Designing a minibinder against a bacterial enamine deaminase

The target, a bacterial enamine deaminase: MTAIVPDGHSKPIGLYSPGVALSVSATDRLVFVSGQVATDDQGNVLAPGDAGAQAEIVFERIRQVLNGAGGDLADLVNLVIYVHDVARDFKAVSTVRNRVLSRPAPASTLVEVSRLAEEGCLVEISGIAVVSGDGARQVR

The starting binder, 83 residues long: MSEEEKLREEYKARLREEVKRLEEAGDDEEAREKALANAGVLLAFLKTGAKPNLTSEEGAEFNKIYSIAKKGDREELQKYADE

Here is the predicted structure of the unmutated complex.
């Protein structure tokens, strides 16, 4: 995966790439990860009031989905991060993202939303990964 | 080592790092609070099976451990670490 950083674009304010490119072989799998939130199996919020703690849980749930496809967080090419209160929680969420992801970083969008589906959830993250189908790795 | 054992060892290693950060924070209250909250999350993961998908019973235990860490109660949190 190769980061695309056009001249004249401002520097990212976190661990994300303006764009990413990679070659995909016929045996690669494109994995779409549904938005993950920090809830138990009954929909009860975990770590209420703490977006950083919720982001920890969310990234571990993303890893679990990717592990089911034979991948890991390093295979992410795209993330969308929905935050309930960016002014309050951006730093906490970004700190978690920056620790659990590696370079080259996935392309990423982080936006504020007025509500998430479950009351008490402060962050929701979806993503797209490309996982090598037979252990072969493509590098650009 | 199994995938579950690998994840448990990762959480233990990160927990040790957060305890070290807590000890190194001294009078920096922001650093202490952050390290304690992080340690609480990691410990809550360890006590509920080192997995992100929890039953409602496991979620209640997770939140109990986390709330102790959020209150800054290091001594009470230590009891869970010793279990």

Three binder helices and a loop meet a site with a nonpolar center, formed by target L46, A53 and I57, and a charged rim that includes D50, E56, E60 and R63. All structures and binding effects described here come from computation, not experiment. The starting design is the first running best.

1. Problem: Binder R14, in helix 1, forms a salt bridge with target E56 near R99, while binder S56, in helix 3, touches target D41 and Q42. Are R14->Y and S56->K expected to increase affinity? Solution: No; a decrease is expected. The variant cannot be placed reliably on the target. Losing the salt bridge may contribute, but the replacements cannot be separated.

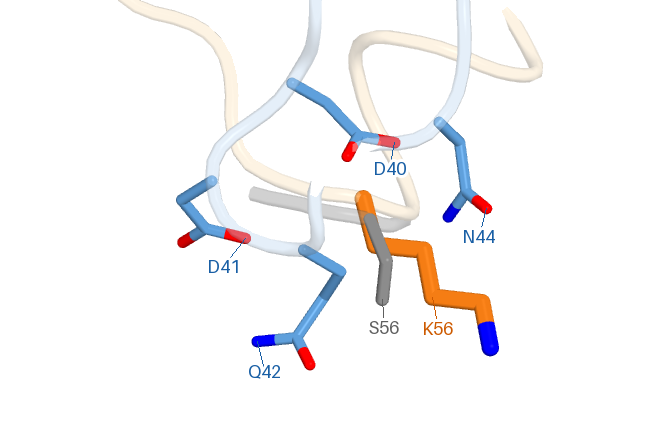
S56->K, with the old side chain gray, the new one orange, and target D40, D41, Q42 and N44 blue. These views use one predicted model apiece and draw its polar contacts as dashes; the description keeps to bonds found in a majority of the models.

2. Problem: Binder E3 grazes target N67, and binder loop residue L54 rests on target L46 and shares a backbone hydrogen bond with D41. True or false: E3->A with L54->Y weakens binding. Solution: False; predicted binding is about the same, and neither is kept. A3 finds no steady partner, while Y54 retains both contacts and adds target D40. A backbone bond plausibly tolerates either side chain.

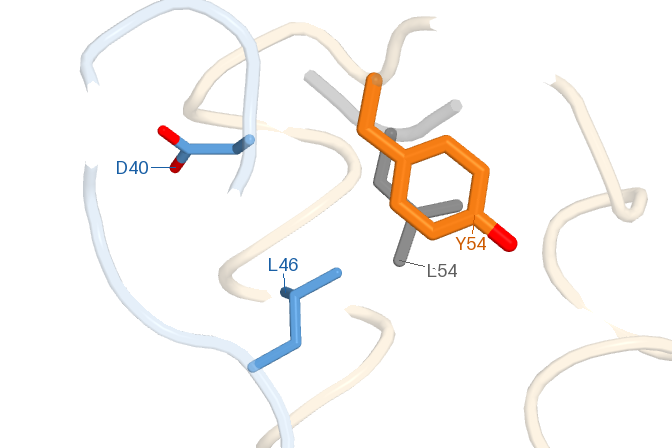
L54->Y beside target D40 and L46.

3. Problem: Binder E10, in helix 1, makes a salt bridge with target R63. What's the binding verdict on E10->W? Solution: Unfavorable: weaker predicted binding, with no dependable bound arrangement. A bulky, neutral ring probably suits this charged spot poorly.

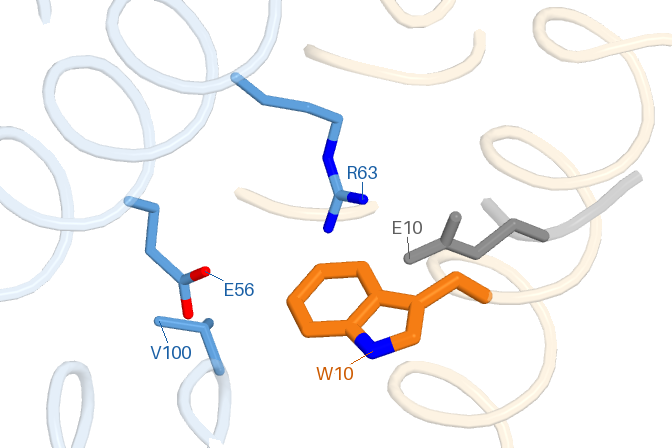
E10->W near target E56, R63 and V100.

4. Problem: Binder T55 brushes target D40 and D41. Binder N63, in helix 3, hydrogen-bonds to the backbone of target V45 and A47 and lies against L46. Can T55->H with N63->M be regarded as beneficial? Solution: No, the pair is predicted to be detrimental, and the binder's placement becomes uncertain. One possible cause is that methionine cannot reproduce the amide's hydrogen bonds.

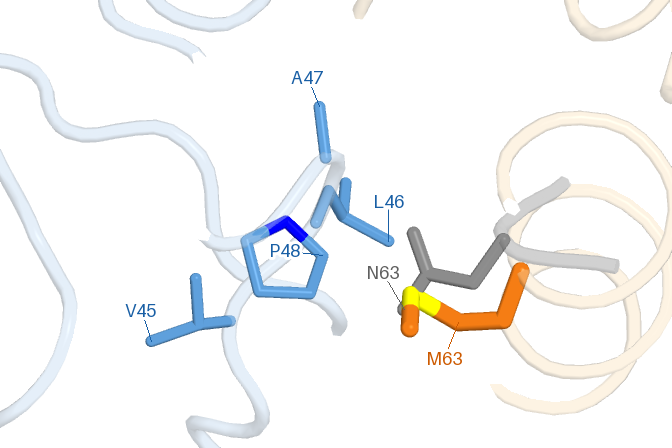
N63->M, overlaid on the earlier design's pose, beside target V45, L46 and A47.

5. Problem: Binder A37, in helix 2, has no steady partner, while binder S56 makes a backbone hydrogen bond to target D41. Should A37->Y with S56->P raise affinity? Solution: No; a decrease is expected, and no trustworthy complex emerges. Tyrosine might crowd the interface, or proline might constrain the backbone.

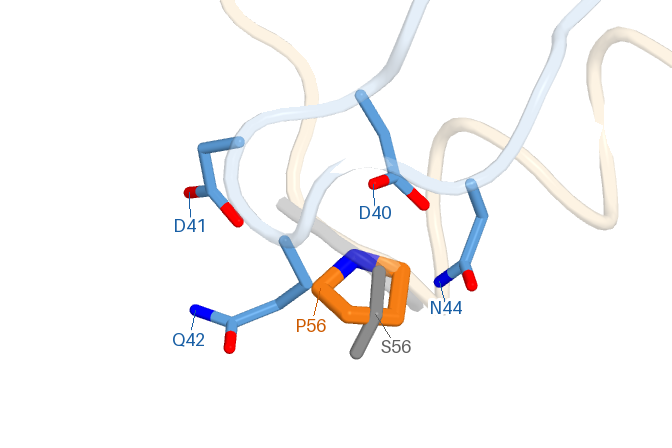
S56->P near target D41 and Q42.

6. Problem: Neither A37 nor N38, in binder helix 2, touches the target consistently. True or false: with A37->T and N38->K, the variant binds less well than the running best. Solution: False; it is predicted to bind far better and becomes the running best. T37 meets target A53, and K38 lies against target E56, though near positive R99. Binder E18 now pairs with target R99 and binder K34 reaches target T95, while the binder's E10 salt bridge and S56 hydrogen bond disappear. Fuller engagement of helix 2 likely helps, but neither replacement can take sole credit.

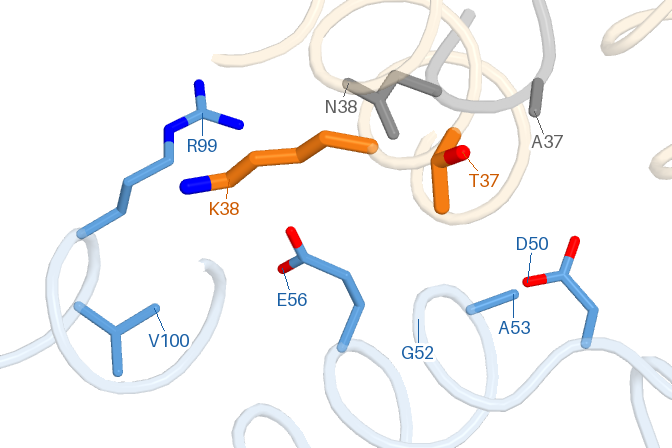
A37->T and N38->K with target A53, E56 and R99.

7. Problem: Binder E30, in helix 2, forms a salt bridge with target K91. What's the verdict on E30->D? Solution: Indifferent: no real change in computed binding, so E30 stays. Aspartate keeps the bridge, suggesting that either acid has enough reach.

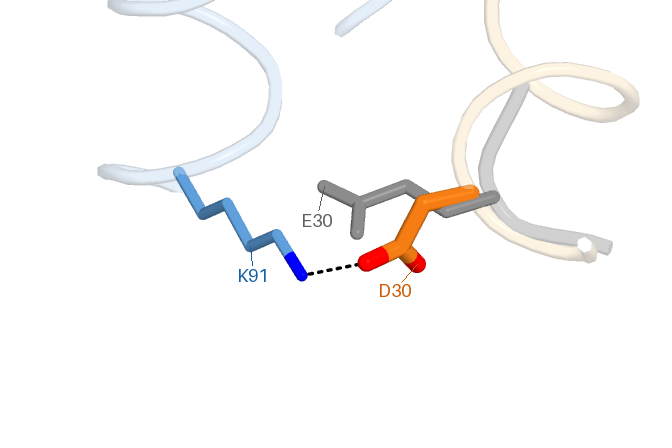
E30->D beside target K91.

8. Problem: Binder K38 rests on target E56, and binder N63 bonds to the backbone of target V45 and A47. Do K38->N and N63->R benefit target engagement? Solution: No, they are predicted to be highly detrimental. N38 touches target R99, while binder R63 gains a salt bridge with target D40 but loses the A47 bond. The new bridge apparently fails to offset the losses at one or both positions.

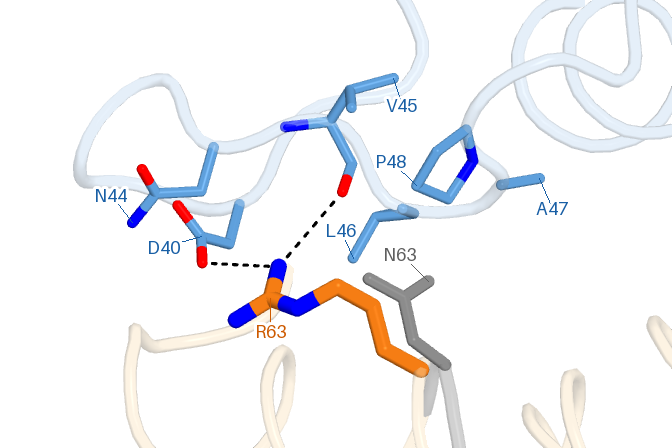
N63->R with target D40, V45, L46 and A47.

9. Problem: Binder Y11, in helix 1, hydrogen-bonds to target E60 and Q64, and binder T55 skims target D40 and D41. Are Y11->F and T55->S expected to increase affinity? Solution: No; no real change is expected, and neither is adopted. Both new residues make only glancing contact, so the tyrosine's hydrogen bonds seem dispensable, perhaps because water can replace them.

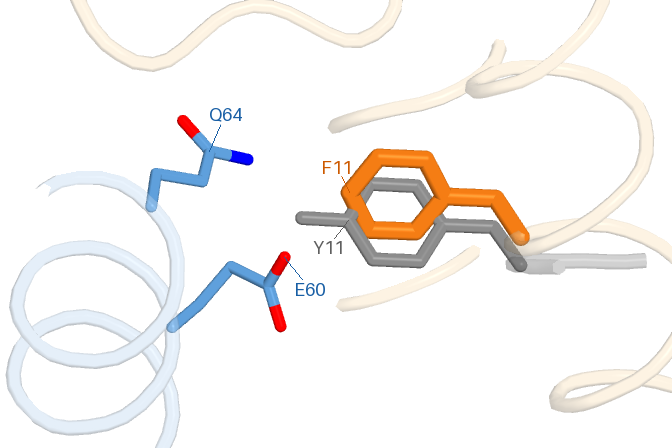
Y11->F beside target E60 and Q64.

10. Problem: Binder N63 spans the backbone of target V45 and A47 and leans on L46. True or false: N63->S alone weakens binding. Solution: True, predicted binding is far weaker. Serine keeps only the bond to target A47 and is probably too short to hold the rest of this loop.

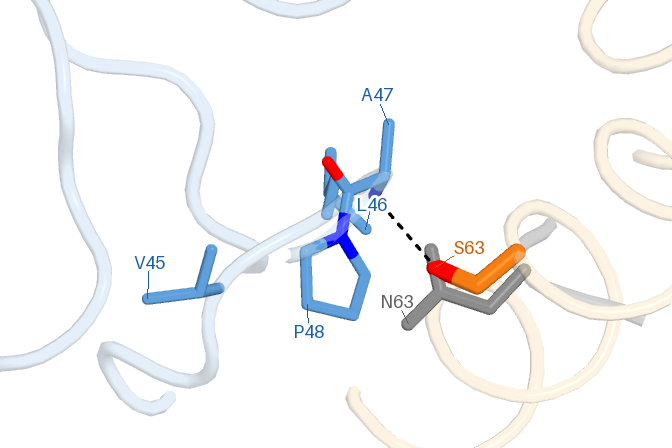
N63->S beside target V45, L46 and A47.

11. Problem: Binder E4 has no lasting contact, while binder loop residue P52 touches target Q64 and makes a backbone hydrogen bond to R61. What's the verdict on E4->R with P52->H? Solution: Favorable: stronger predicted binding, and both join the running best. H52 keeps the backbone bond, rests against target R61 and hydrogen-bonds to Q36 and Q64. Its polar ring is the likelier contributor, since R4 finds no steady partner, but neither replacement is tested alone.

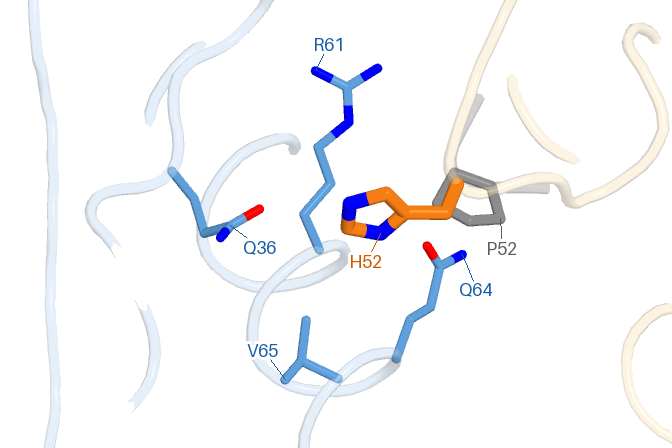
P52->H among target Q36, R61 and Q64.

12. Problem: Binder L42, in helix 2, grazes target E60, and binder F62, in helix 3, sits on target L46 and I57. Can L42->D with F62->Y be considered beneficial? Solution: No, the computed effect is strongly detrimental, with no reliable placement. Aspartate may repel target E60, or tyrosine may bury its hydroxyl among nonpolar side chains.

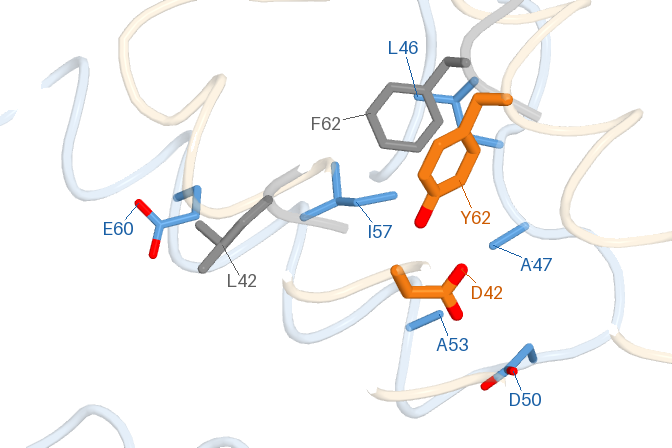
L42->D and F62->Y with target L46, I57 and E60.

13. Problem: Binder loop residue K51 just reaches target Q64, and binder N63 bonds to target V45 and A47. Should K51->L with N63->D increase affinity? Solution: No; a large decrease is expected. L51 stays peripheral, D63 loses the bond to target V45, and binder H52 loses its packing with target R61 and its bond to Q64. A likely cause is that aspartate, though shaped like asparagine, lacks its hydrogen-bond donor.

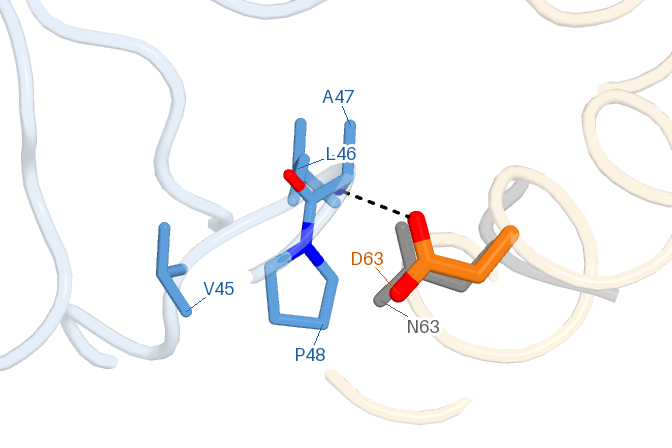
N63->D beside target V45, L46 and A47.

14. Problem: Binder K38 contacts target E56, and binder G59, in helix 3, lightly touches target D40 and L46. True or false: with K38->N and G59->K, binding falls below that of the running best. Solution: True, modelled binding is far weaker, and the bound arrangement is unresolved. Lysine may not fit where glycine sits. Both variants restoring N38 fare badly, but each carries a second replacement.

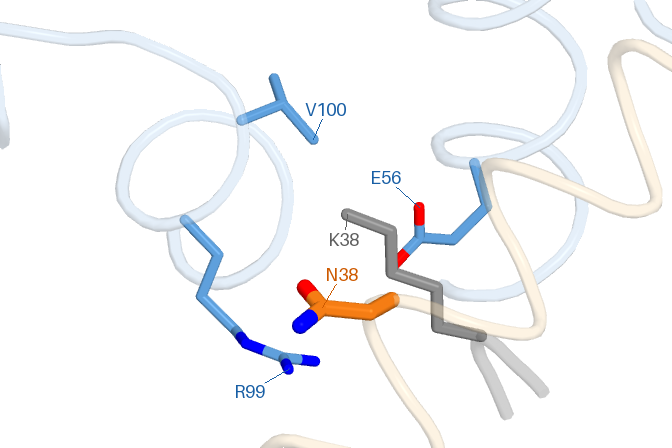
K38->N, overlaid on the earlier design's pose, near target E56, R99 and V100.

15. Problem: Binder Y11 hydrogen-bonds to target E60 and Q64. What's the binding verdict on Y11->W? Solution: Indifferent: no real change is predicted, so tyrosine remains. Tryptophan bonds only to target E60, again suggesting that this position accepts different aromatic rings.

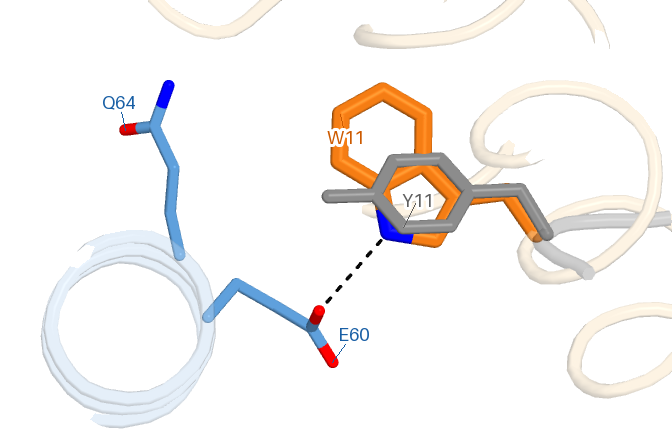
Y11->W beside target E60 and Q64.

16. Problem: Binder R14 now pairs with target E60 near R63. Binder K34, in helix 2, touches target T95 and makes a backbone hydrogen bond to R99. Can R14->K with K34->E be regarded as beneficial? Solution: No, the pair is predicted to be inconsequential and is dropped. The E60 bridge and R99 bond vanish, though E34 still touches target T95. Binder E10 regains its bridge to target R63, which may compensate.

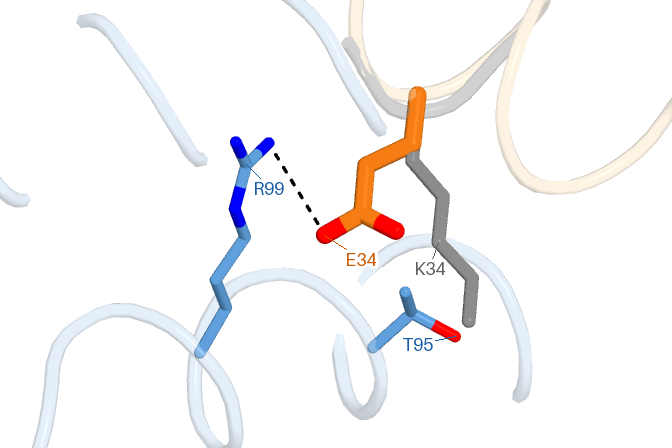
K34->E beside target T95 and R99.

17. Problem: Binder K34 lies against target T95, with a backbone bond to R99. Is K34->R expected to increase affinity? Solution: Yes, an increase is expected, and the replacement is kept. R34 preserves both contacts and also settles against target R99. Arginine's broad, flat end may supply enough packing to outweigh the like charges, although contacts also shift around target E60 and Q64.

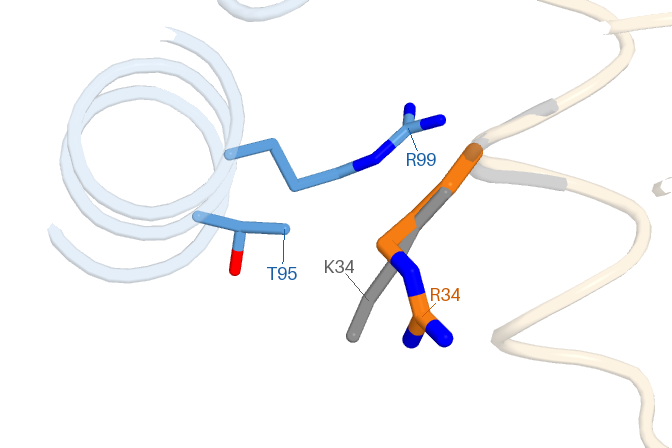
K34->R beside target T95 and R99.

The overall best carries E4->R, K34->R, A37->T, N38->K and P52->H. Its interface is modelled with confidence, and it is predicted to bind far better than the start.

Its sequence: MSEREKLREEYKARLREEVKRLEEAGDDEEARERALTKAGVLLAFLKTGAKHNLTSEEGAEFNKIYSIAKKGDREELQKYADE

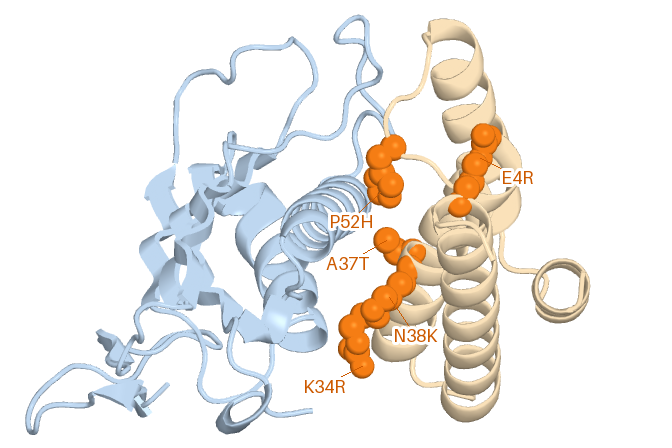
The final complex, with the target pale blue, the binder pale orange and the side chains that differ from the start as orange spheres.

What does this target want from a binder? The predictions favor a hydrophobic center, with binder V41, F45, L54, F62 and Y66 covering target L46, A53 and I57. Beside it, they favor asparagine at binder position 63, whose amide suits the target's loop backbone. Every variant replacing it fares worse, though only serine is tried alone.

Around that center, the predictions favor threonine and lysine together at binder positions 37 and 38, arginine at 34 against target T95 and R99, and probably histidine at 52 near target R61 and Q64. Binder R14, E18, E30 and K70 offer opposite charges to target E60, R99, K91 and D50, respectively. There is latitude among aromatic rings at binder position 11 and between acids at 30.

The predictions argue against replacing binder N63 or putting tryptophan at position 10. More tentatively, because the evidence comes from paired replacements, they discourage an acid at binder position 42, a hydroxyl on F62, bulky residues at 37 or 59, and lysine or proline at 56.